Scientist: The surface this nanobody covers is a patchwork of helices and loops on a bacterial protein, the GmrSD restriction endonucleases C-terminal domain-containing protein. Numbering runs sequentially along each chain, without an antibody scheme.

The target, possibly just one domain, is: MEKFFNDDDWNYEIDLDEDCQSTRQELLILTSREPVKFTNPRNCVVRSGMWLDEYTGDEFKIANKMDIDHIIPRLYAHSHGGDAWPAQKKTQFSNDPINLVLTGRKETRKKNQKGPARYLPREEFICEYVALWKIIAERYNLDMHQRDKNIISKRLTTCQSNTD

The starting nanobody is: QVQLQESGGGLVQAGGSLRLSCAASEHNSDINITGWFRQAPGKEREFVAAINNSGRTRYYADSVKGRFTISRDNAKRTQYLQMSSLKPEDTAVYYCAATARKSFPGASLFYNYWGQGTQVTVSS

A model of the two together, with the target as the first chain:
Amino acid sequence: MEKFFNDDDWNYEIDLDEDCQSTRQELLILTSREPVKFTNPRNCVVRSGMWLDEYTGDEFKIANKMDIDHIIPRLYAHSHGGDAWPAQKKTQFSNDPINLVLTGRKETRKKNQKGPARYLPREEFICEYVALWKIIAERYNLDMHQRDKNIISKRLTTCQSNTD
Amino acid sequence: QVQLQESGGGLVQAGGSLRLSCAASEHNSDINITGWFRQAPGKEREFVAAINNSGRTRYYADSVKGRFTISRDNAKRTQYLQMSSLKPEDTAVYYCAATARKSFPGASLFYNYWGQGTQVTVSS
């Protein structure tokens, strides 16, 4: 039986390592193609850099134009076994860099909480996207809807027949 | 599911050469980048080198560029790190790693699979 989704357990806007940089700021620094510039001298909040939105192919130079998207969405995970996790595992999942992508606000709304059967990114990222769904689900021992399993399997077969 | 096993570490004098190998237990089409990280005592794990599936794109940390060469042999499911002109500051445990990501080869947090490490010691 599925329990209520509690936002506090799935929080990803906390400073887990207490270095003044939230998970979002750490991801912005980690994925910028150029050195980032900060809003203040303490280097806690990223203002600008150079990011490729892997879902759309768009480039961004201003950090506040992008949101974190969870490759496996938090509500999807909650509905497929994550509701039974201890709070620490829910937080780990929500902040795990392998599960995070920076993308434009419109795309996060389009994807929402959907699995791969109902949302896929641009063609150039599909192989990586479905591989990540498989690997993250294995890492966290998550179940998936059968339609999503089927799409992942089908797309990975196509990816194997195409090399770099 | 994929297991990575490093080999080829050891003791070598400064200026010498060493080749590390990383063997994968099985083929995994989900992996897009394999690479090497190293960790010296009391320091954070740092990126060394990485290579994509085709072997065409290779990445190197600035500190090893020109001295280290990464390569792969897909038939053996093995990748190699050829280290030359070794310096005492190259002393570390070297870890093989692999990721499903196609970008950010230097970001250890994006790597899904890790080996257990092999010690490289470069004496003065």

Colleague: All structures and binding effects here come from computation, not measurement. The binder's CDR3 loop spans target L27, L30, T31, P97 and the helix around L132. CDR1 meets target K134 and Q160, and CDR2 reaches D164. Each mutant builds on the baseline, the best design so far, and only improvements carry forward.

Scientist: Binder N28, in CDR1, has no lasting contact with the target. True or false: N28I boosts affinity.

Colleague: True, predicted affinity goes up, and this becomes the baseline. I28 makes no lasting contact either, but binder D30 gains target L156 and a hydrogen bond to Q160, while binder F104 gains target R33. The effect may be indirect, through loop shape.

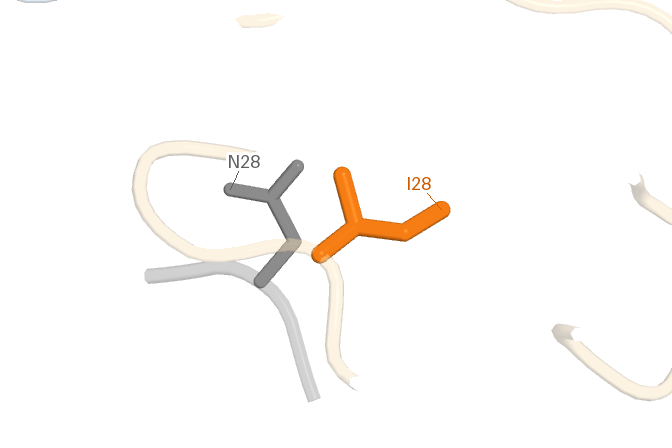
N28I, with no target residue near enough to draw; close-ups show old side chains gray, new ones orange and target residues blue. Each close-up shows one of several predicted models, with close polar atoms joined by dashes; the description keeps to bonds found in a majority of the models.

Scientist: Binder S29 grazes target K134 and Q160. With S29D, would binding get stronger?

Colleague: No, it is predicted to weaken sharply. D29 only brushes target Q160, and binder D30 loses its new contacts. Adjacent negative charges may unsettle the loop.

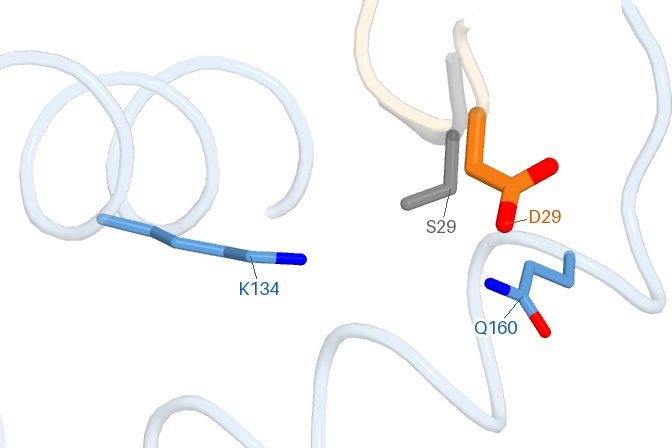
S29D with target K134 and Q160.

Scientist: In CDR3, F110 rests against target L27, L30, T31 and P97, while Y113 skims target I135 and E138. Which way, if any, would F110Y with Y113K move binding?

Colleague: Downward, in the prediction. Y110 keeps only T31 and P97, and K113 has no stable partner. A hydroxyl may suit the leucines poorly, though either mutation could be responsible.

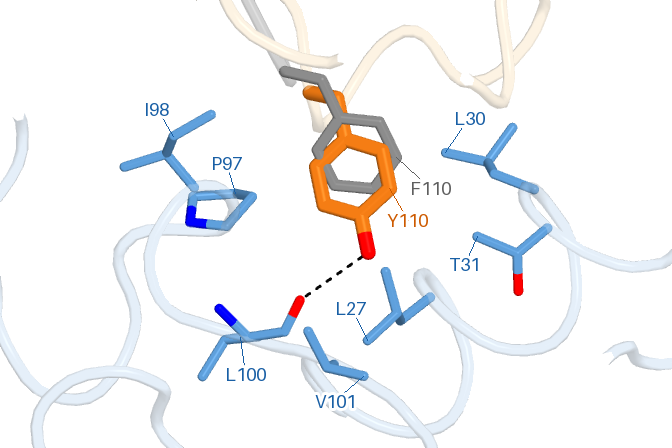
F110Y with target L27, L30, T31 and P97.

Scientist: Binder S54, in CDR2, touches target D164. K102, in CDR3, lies against target E128 and makes a backbone hydrogen bond to it. True or false: S54G with K102M raises affinity.

Colleague: False; computed affinity falls steeply. M102 keeps both interactions, but G54 lets go of D164, and binder N52 loses its hydrogen bond there. Glycine may loosen CDR2, or the lost positive charge may matter near these acidic residues.

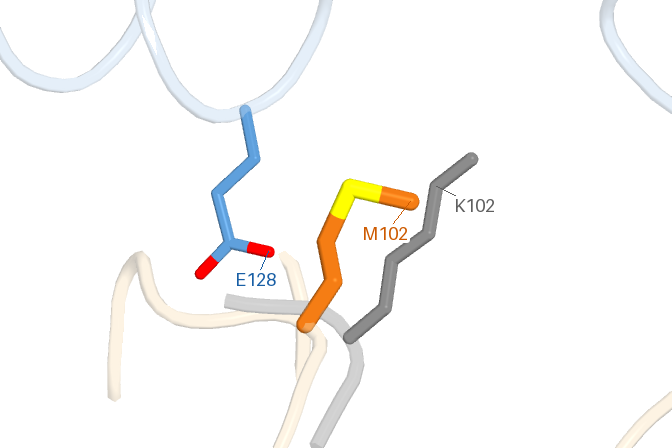
K102M with target E128.

Scientist: Back to binder F110, on target L27, L30, T31 and P97. Would F110W strengthen binding?

Colleague: No, modelled binding is much weaker. W110 keeps the others but loses L27, and binder D30 loses target L156 and Q160. The larger ring probably fits poorly and shifts the binder.

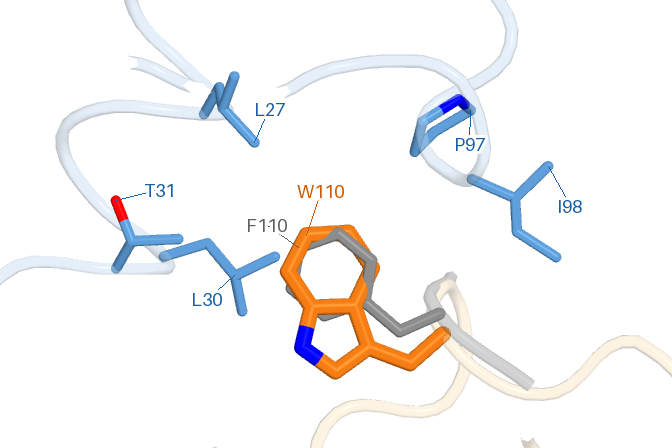
F110W with target L27, L30, T31, P97 and I98.

Scientist: Binder N53 grazes target D164. R101, in CDR3, touches target L132 and hydrogen-bonds to the backbone of P97, I98 and L100. Where would N53G with R101W take binding?

Colleague: Far downward, by prediction, leaving no reliable placement to read contacts from. Tryptophan cannot reproduce arginine's fan of hydrogen bonds, a plausible cause, though N53G may contribute.

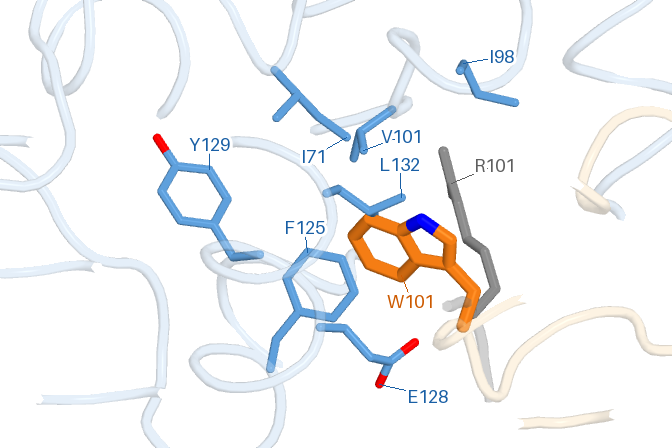
R101W overlaid on the baseline pose, with target I71, I98, V101, E128 and L132.

Scientist: Binder D30 touches target A131 and L156, forms a salt bridge with K134 and hydrogen-bonds to Q160. L109, in CDR3, sits on target P97. True or false: D30Q with L109W improves affinity.

Colleague: False; expected affinity drops. Q30 keeps the packing but loses both polar links. W109 adds target E26 and L30, while binder F104 loses target R33. The added surface apparently fails to repay those losses.

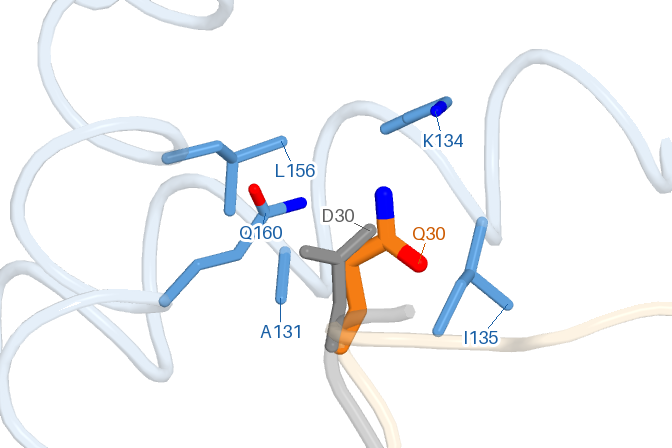
D30Q with target A131, K134, I135, L156 and Q160.

Scientist: Binder S54 meets target D164, and F104, in CDR3, covers target T31 and R33. Would S54Q with F104V tighten binding?

Colleague: No, it is predicted to weaken greatly. Q54 still touches D164, but binder N52 loses its bond there, and V104 reaches only T31. Valine may be too short to replace the ring, though its effect isn't isolated.

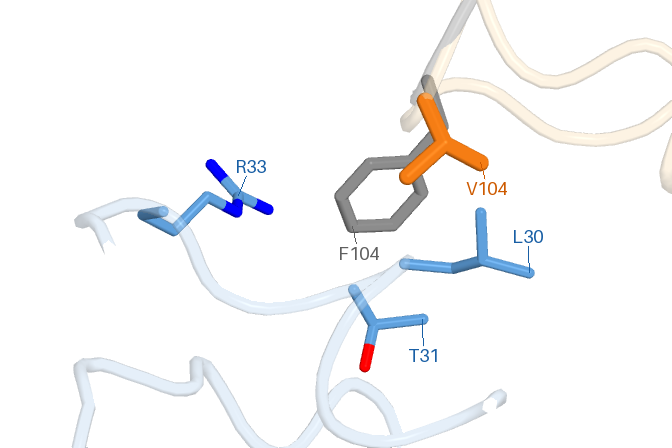
F104V with target L30, T31 and R33.

Scientist: From those same contacts, in what direction would S54N with F104G move binding?

Colleague: Steeply downward in the model, with no dependable bound arrangement. Removing the ring and making CDR3 more flexible could explain it, but S54N comes along too.

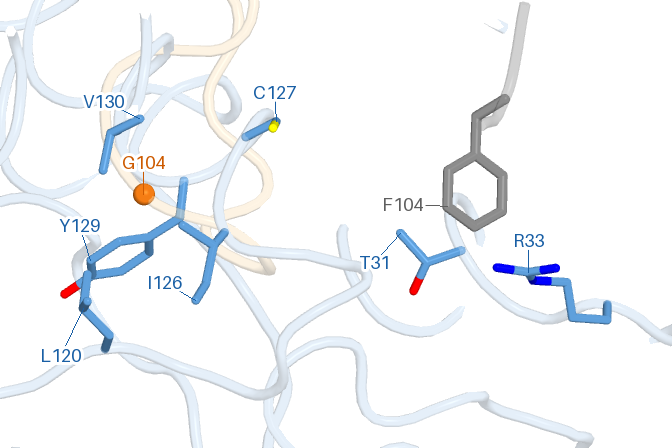
F104G overlaid on the baseline pose, with target residues including T31 and R33.

Scientist: Binder F110 occupies the patch around target L27 and L30, and binder N112 leans on target I135. True or false: F110V with N112K boosts affinity.

Colleague: False; predicted affinity plunges, and the binder's position becomes uncertain. Valine probably underfills the patch, and lysine may be unwelcome near target R139.

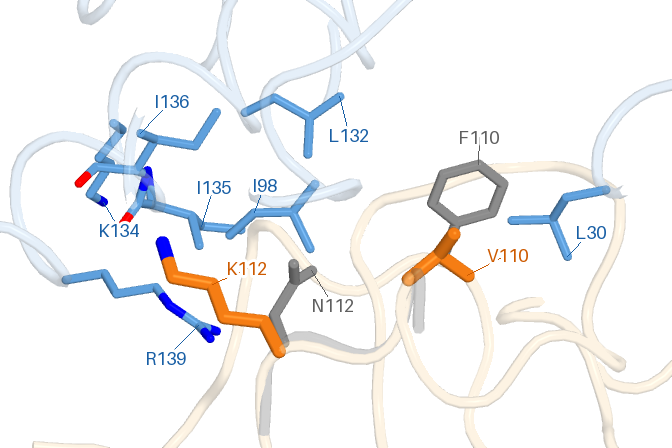
F110V and N112K overlaid on the baseline pose, with target L30, I98, I135 and R139.

Scientist: Binder S29 skims target K134 and Q160, while D30 has polar links to both and touches A131 and L156. If the binder carried S29D and D30Y, would it bind more strongly?

Colleague: Yes, modelled binding strengthens, and both join the baseline. Y30 gives up the salt bridge and lies across target A131, K134, I135 and L156, while D29 takes over hydrogen bonding to Q160. S29D alone is harmful, so context matters: tyrosine plausibly removes the adjacent charge while covering more nonpolar surface.

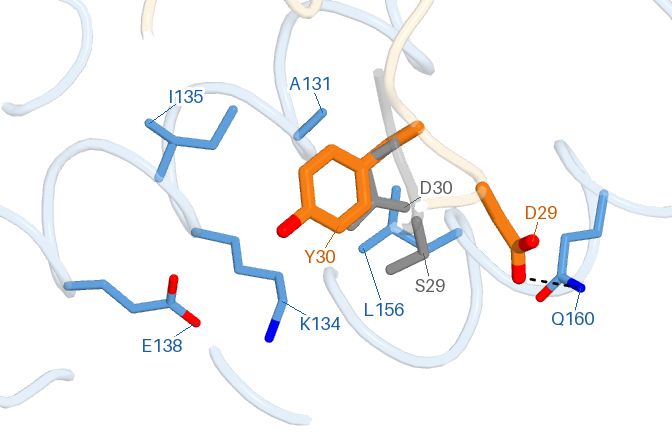
S29D and D30Y with target A131, K134, I135, E138, L156 and Q160.

Scientist: Binder Y113 now rests on target I135. Which way would Y113K alone move binding?

Colleague: Downward, as computed. K113 finds no lasting contact, although binder R101 regains backbone bonds to target P97 and I98. An aromatic ring likely suits the isoleucine better than a charged chain does.

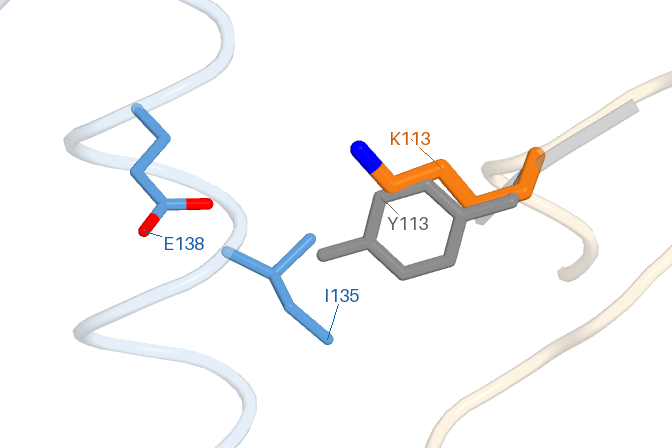
Y113K with target I135 and E138.

Scientist: Binder L109 now touches target L30 and P97, and binder N112 touches target I135. True or false: L109P with N112A raises affinity.

Colleague: True, predicted affinity rises, and both enter the baseline. P109 keeps leucine's partners, while A112 just brushes target I98, I135 and R139. Binder A100 regains target L132, and R101 its bonds to target P97 and I98. A stiffer loop or a smaller side chain may seat CDR3 better; neither mutation earns separate credit.

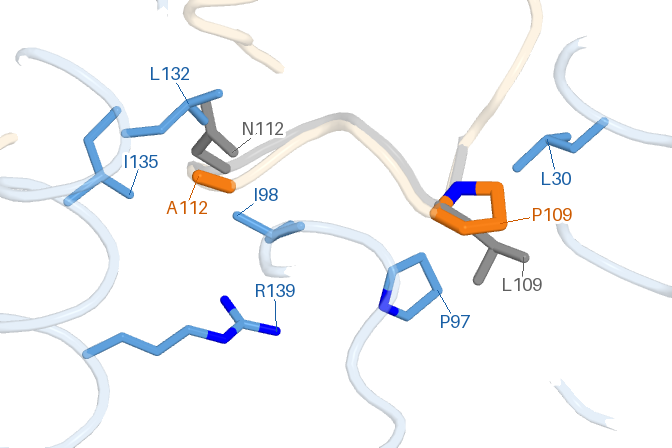
L109P and N112A with target L30, P97, I98, L132, I135 and R139.

Scientist: Binder F110 still sits against target L27, L30, T31 and P97. Would F110I make binding stronger?

Colleague: No, it is expected to be far weaker, and no trustworthy placement emerges. Isoleucine is hydrophobic too, which suggests this patch needs phenylalanine's flat shape and size.

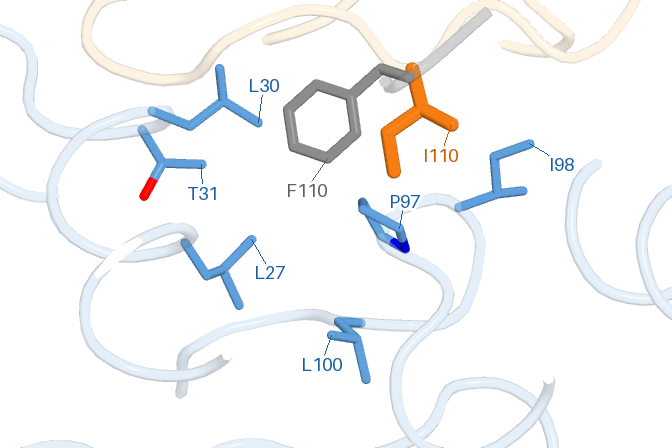
F110I overlaid on the baseline pose, with target L27, L30, T31 and P97.

Scientist: Binder K102 holds target E128, and binder S103 now hydrogen-bonds to target R33. In what direction, if any, would K102R with S103L move binding?

Colleague: Neither; predicted binding stays about level, so the baseline stands. R102 keeps E128 and adds a salt bridge to target D164, while L103 trades R33 for target E54. Binder R101 gains salt bridges to E54 and E128 but loses backbone bonds to target P97 and I98. Gains and losses seem to cancel.

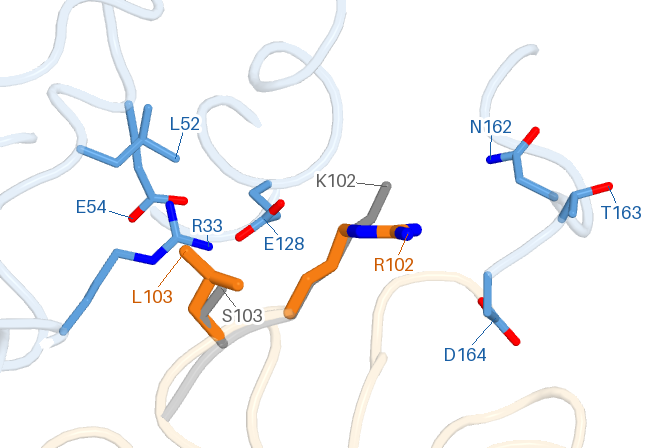
K102R and S103L with target R33, E54, E128 and D164.

Scientist: Binder S54 now only grazes target N162. True or false: S54Q boosts affinity.

Colleague: False; computed affinity stays roughly level, and the mutation is left behind. Q54 has no stable contact, and binder N52 loses its bond to target D164, apparently at little cost. That hints at F104V as the trouble in the earlier pairing, although the baseline differs.

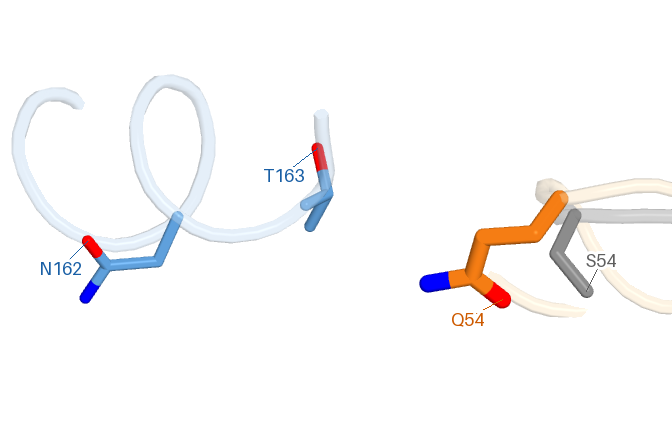
S54Q with target N162 and T163.

Scientist: Binder N53 now lies against target S161, and binder F104 against target T31 and R33. Would N53F with F104R strengthen binding?

Colleague: No, predicted binding weakens severely, with no convincing docked arrangement. Arginine might be repelled by target R33, or phenylalanine might crowd the target's tail, but there are no contacts to settle it.

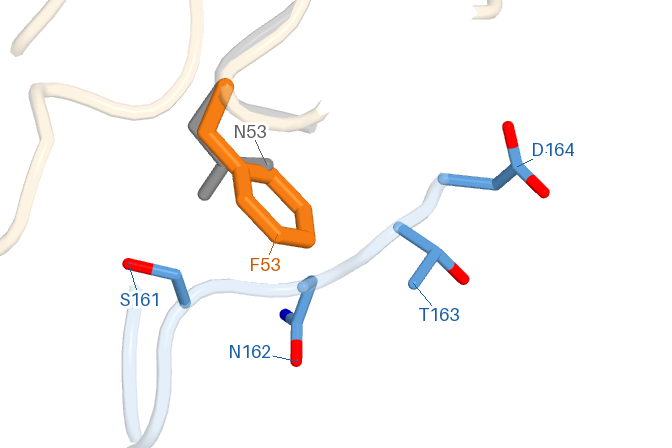
N53F overlaid on the baseline pose, with target S161, N162, T163 and D164.

Scientist: Which design comes out best overall?

Colleague: The one carrying N28I, S29D, D30Y, L109P and N112A. It is predicted to bind far better than the starting nanobody, and its interface is modelled with confidence.

Its sequence is: QVQLQESGGGLVQAGGSLRLSCAASEHIDYINITGWFRQAPGKEREFVAAINNSGRTRYYADSVKGRFTISRDNAKRTQYLQMSSLKPEDTAVYYCAATARKSFPGASPFYAYWGQGTQVTVSS

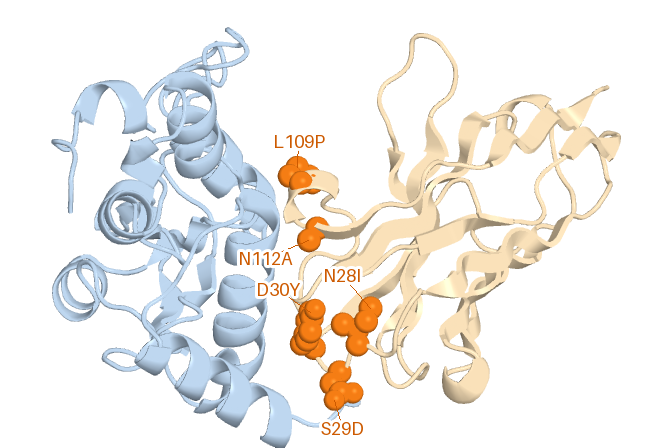
The whole final complex, with the target pale blue, the binder pale orange and side chains that differ from the start as orange spheres.

Scientist: So what does this target want from a binder?

Colleague: The predictions favor well-fitted aromatic rings. The clearest case is binder F110 on target L27, L30, T31 and P97, where both tryptophan and isoleucine fare badly. Binder Y113 suits target I135, and binder F104 appears to suit target T31 and R33, though that evidence comes only from paired mutations. In CDR1, they favor I28, with Y30 across the target's helices and D29 beside it bonding to target Q160.

Within CDR3, they also favor arginine at 101, reaching the target backbone at P97, I98 and L100, and the compact pair P109 and A112. Binder position 54 tolerates glutamine, and 102 and 103 tolerate arginine and leucine together, without predicted gain. The things to avoid are adjacent aspartates at binder 29 and 30, resizing F110, and trading interface rings for small or charged side chains. Extra salt bridges alone are no promise of better predicted binding.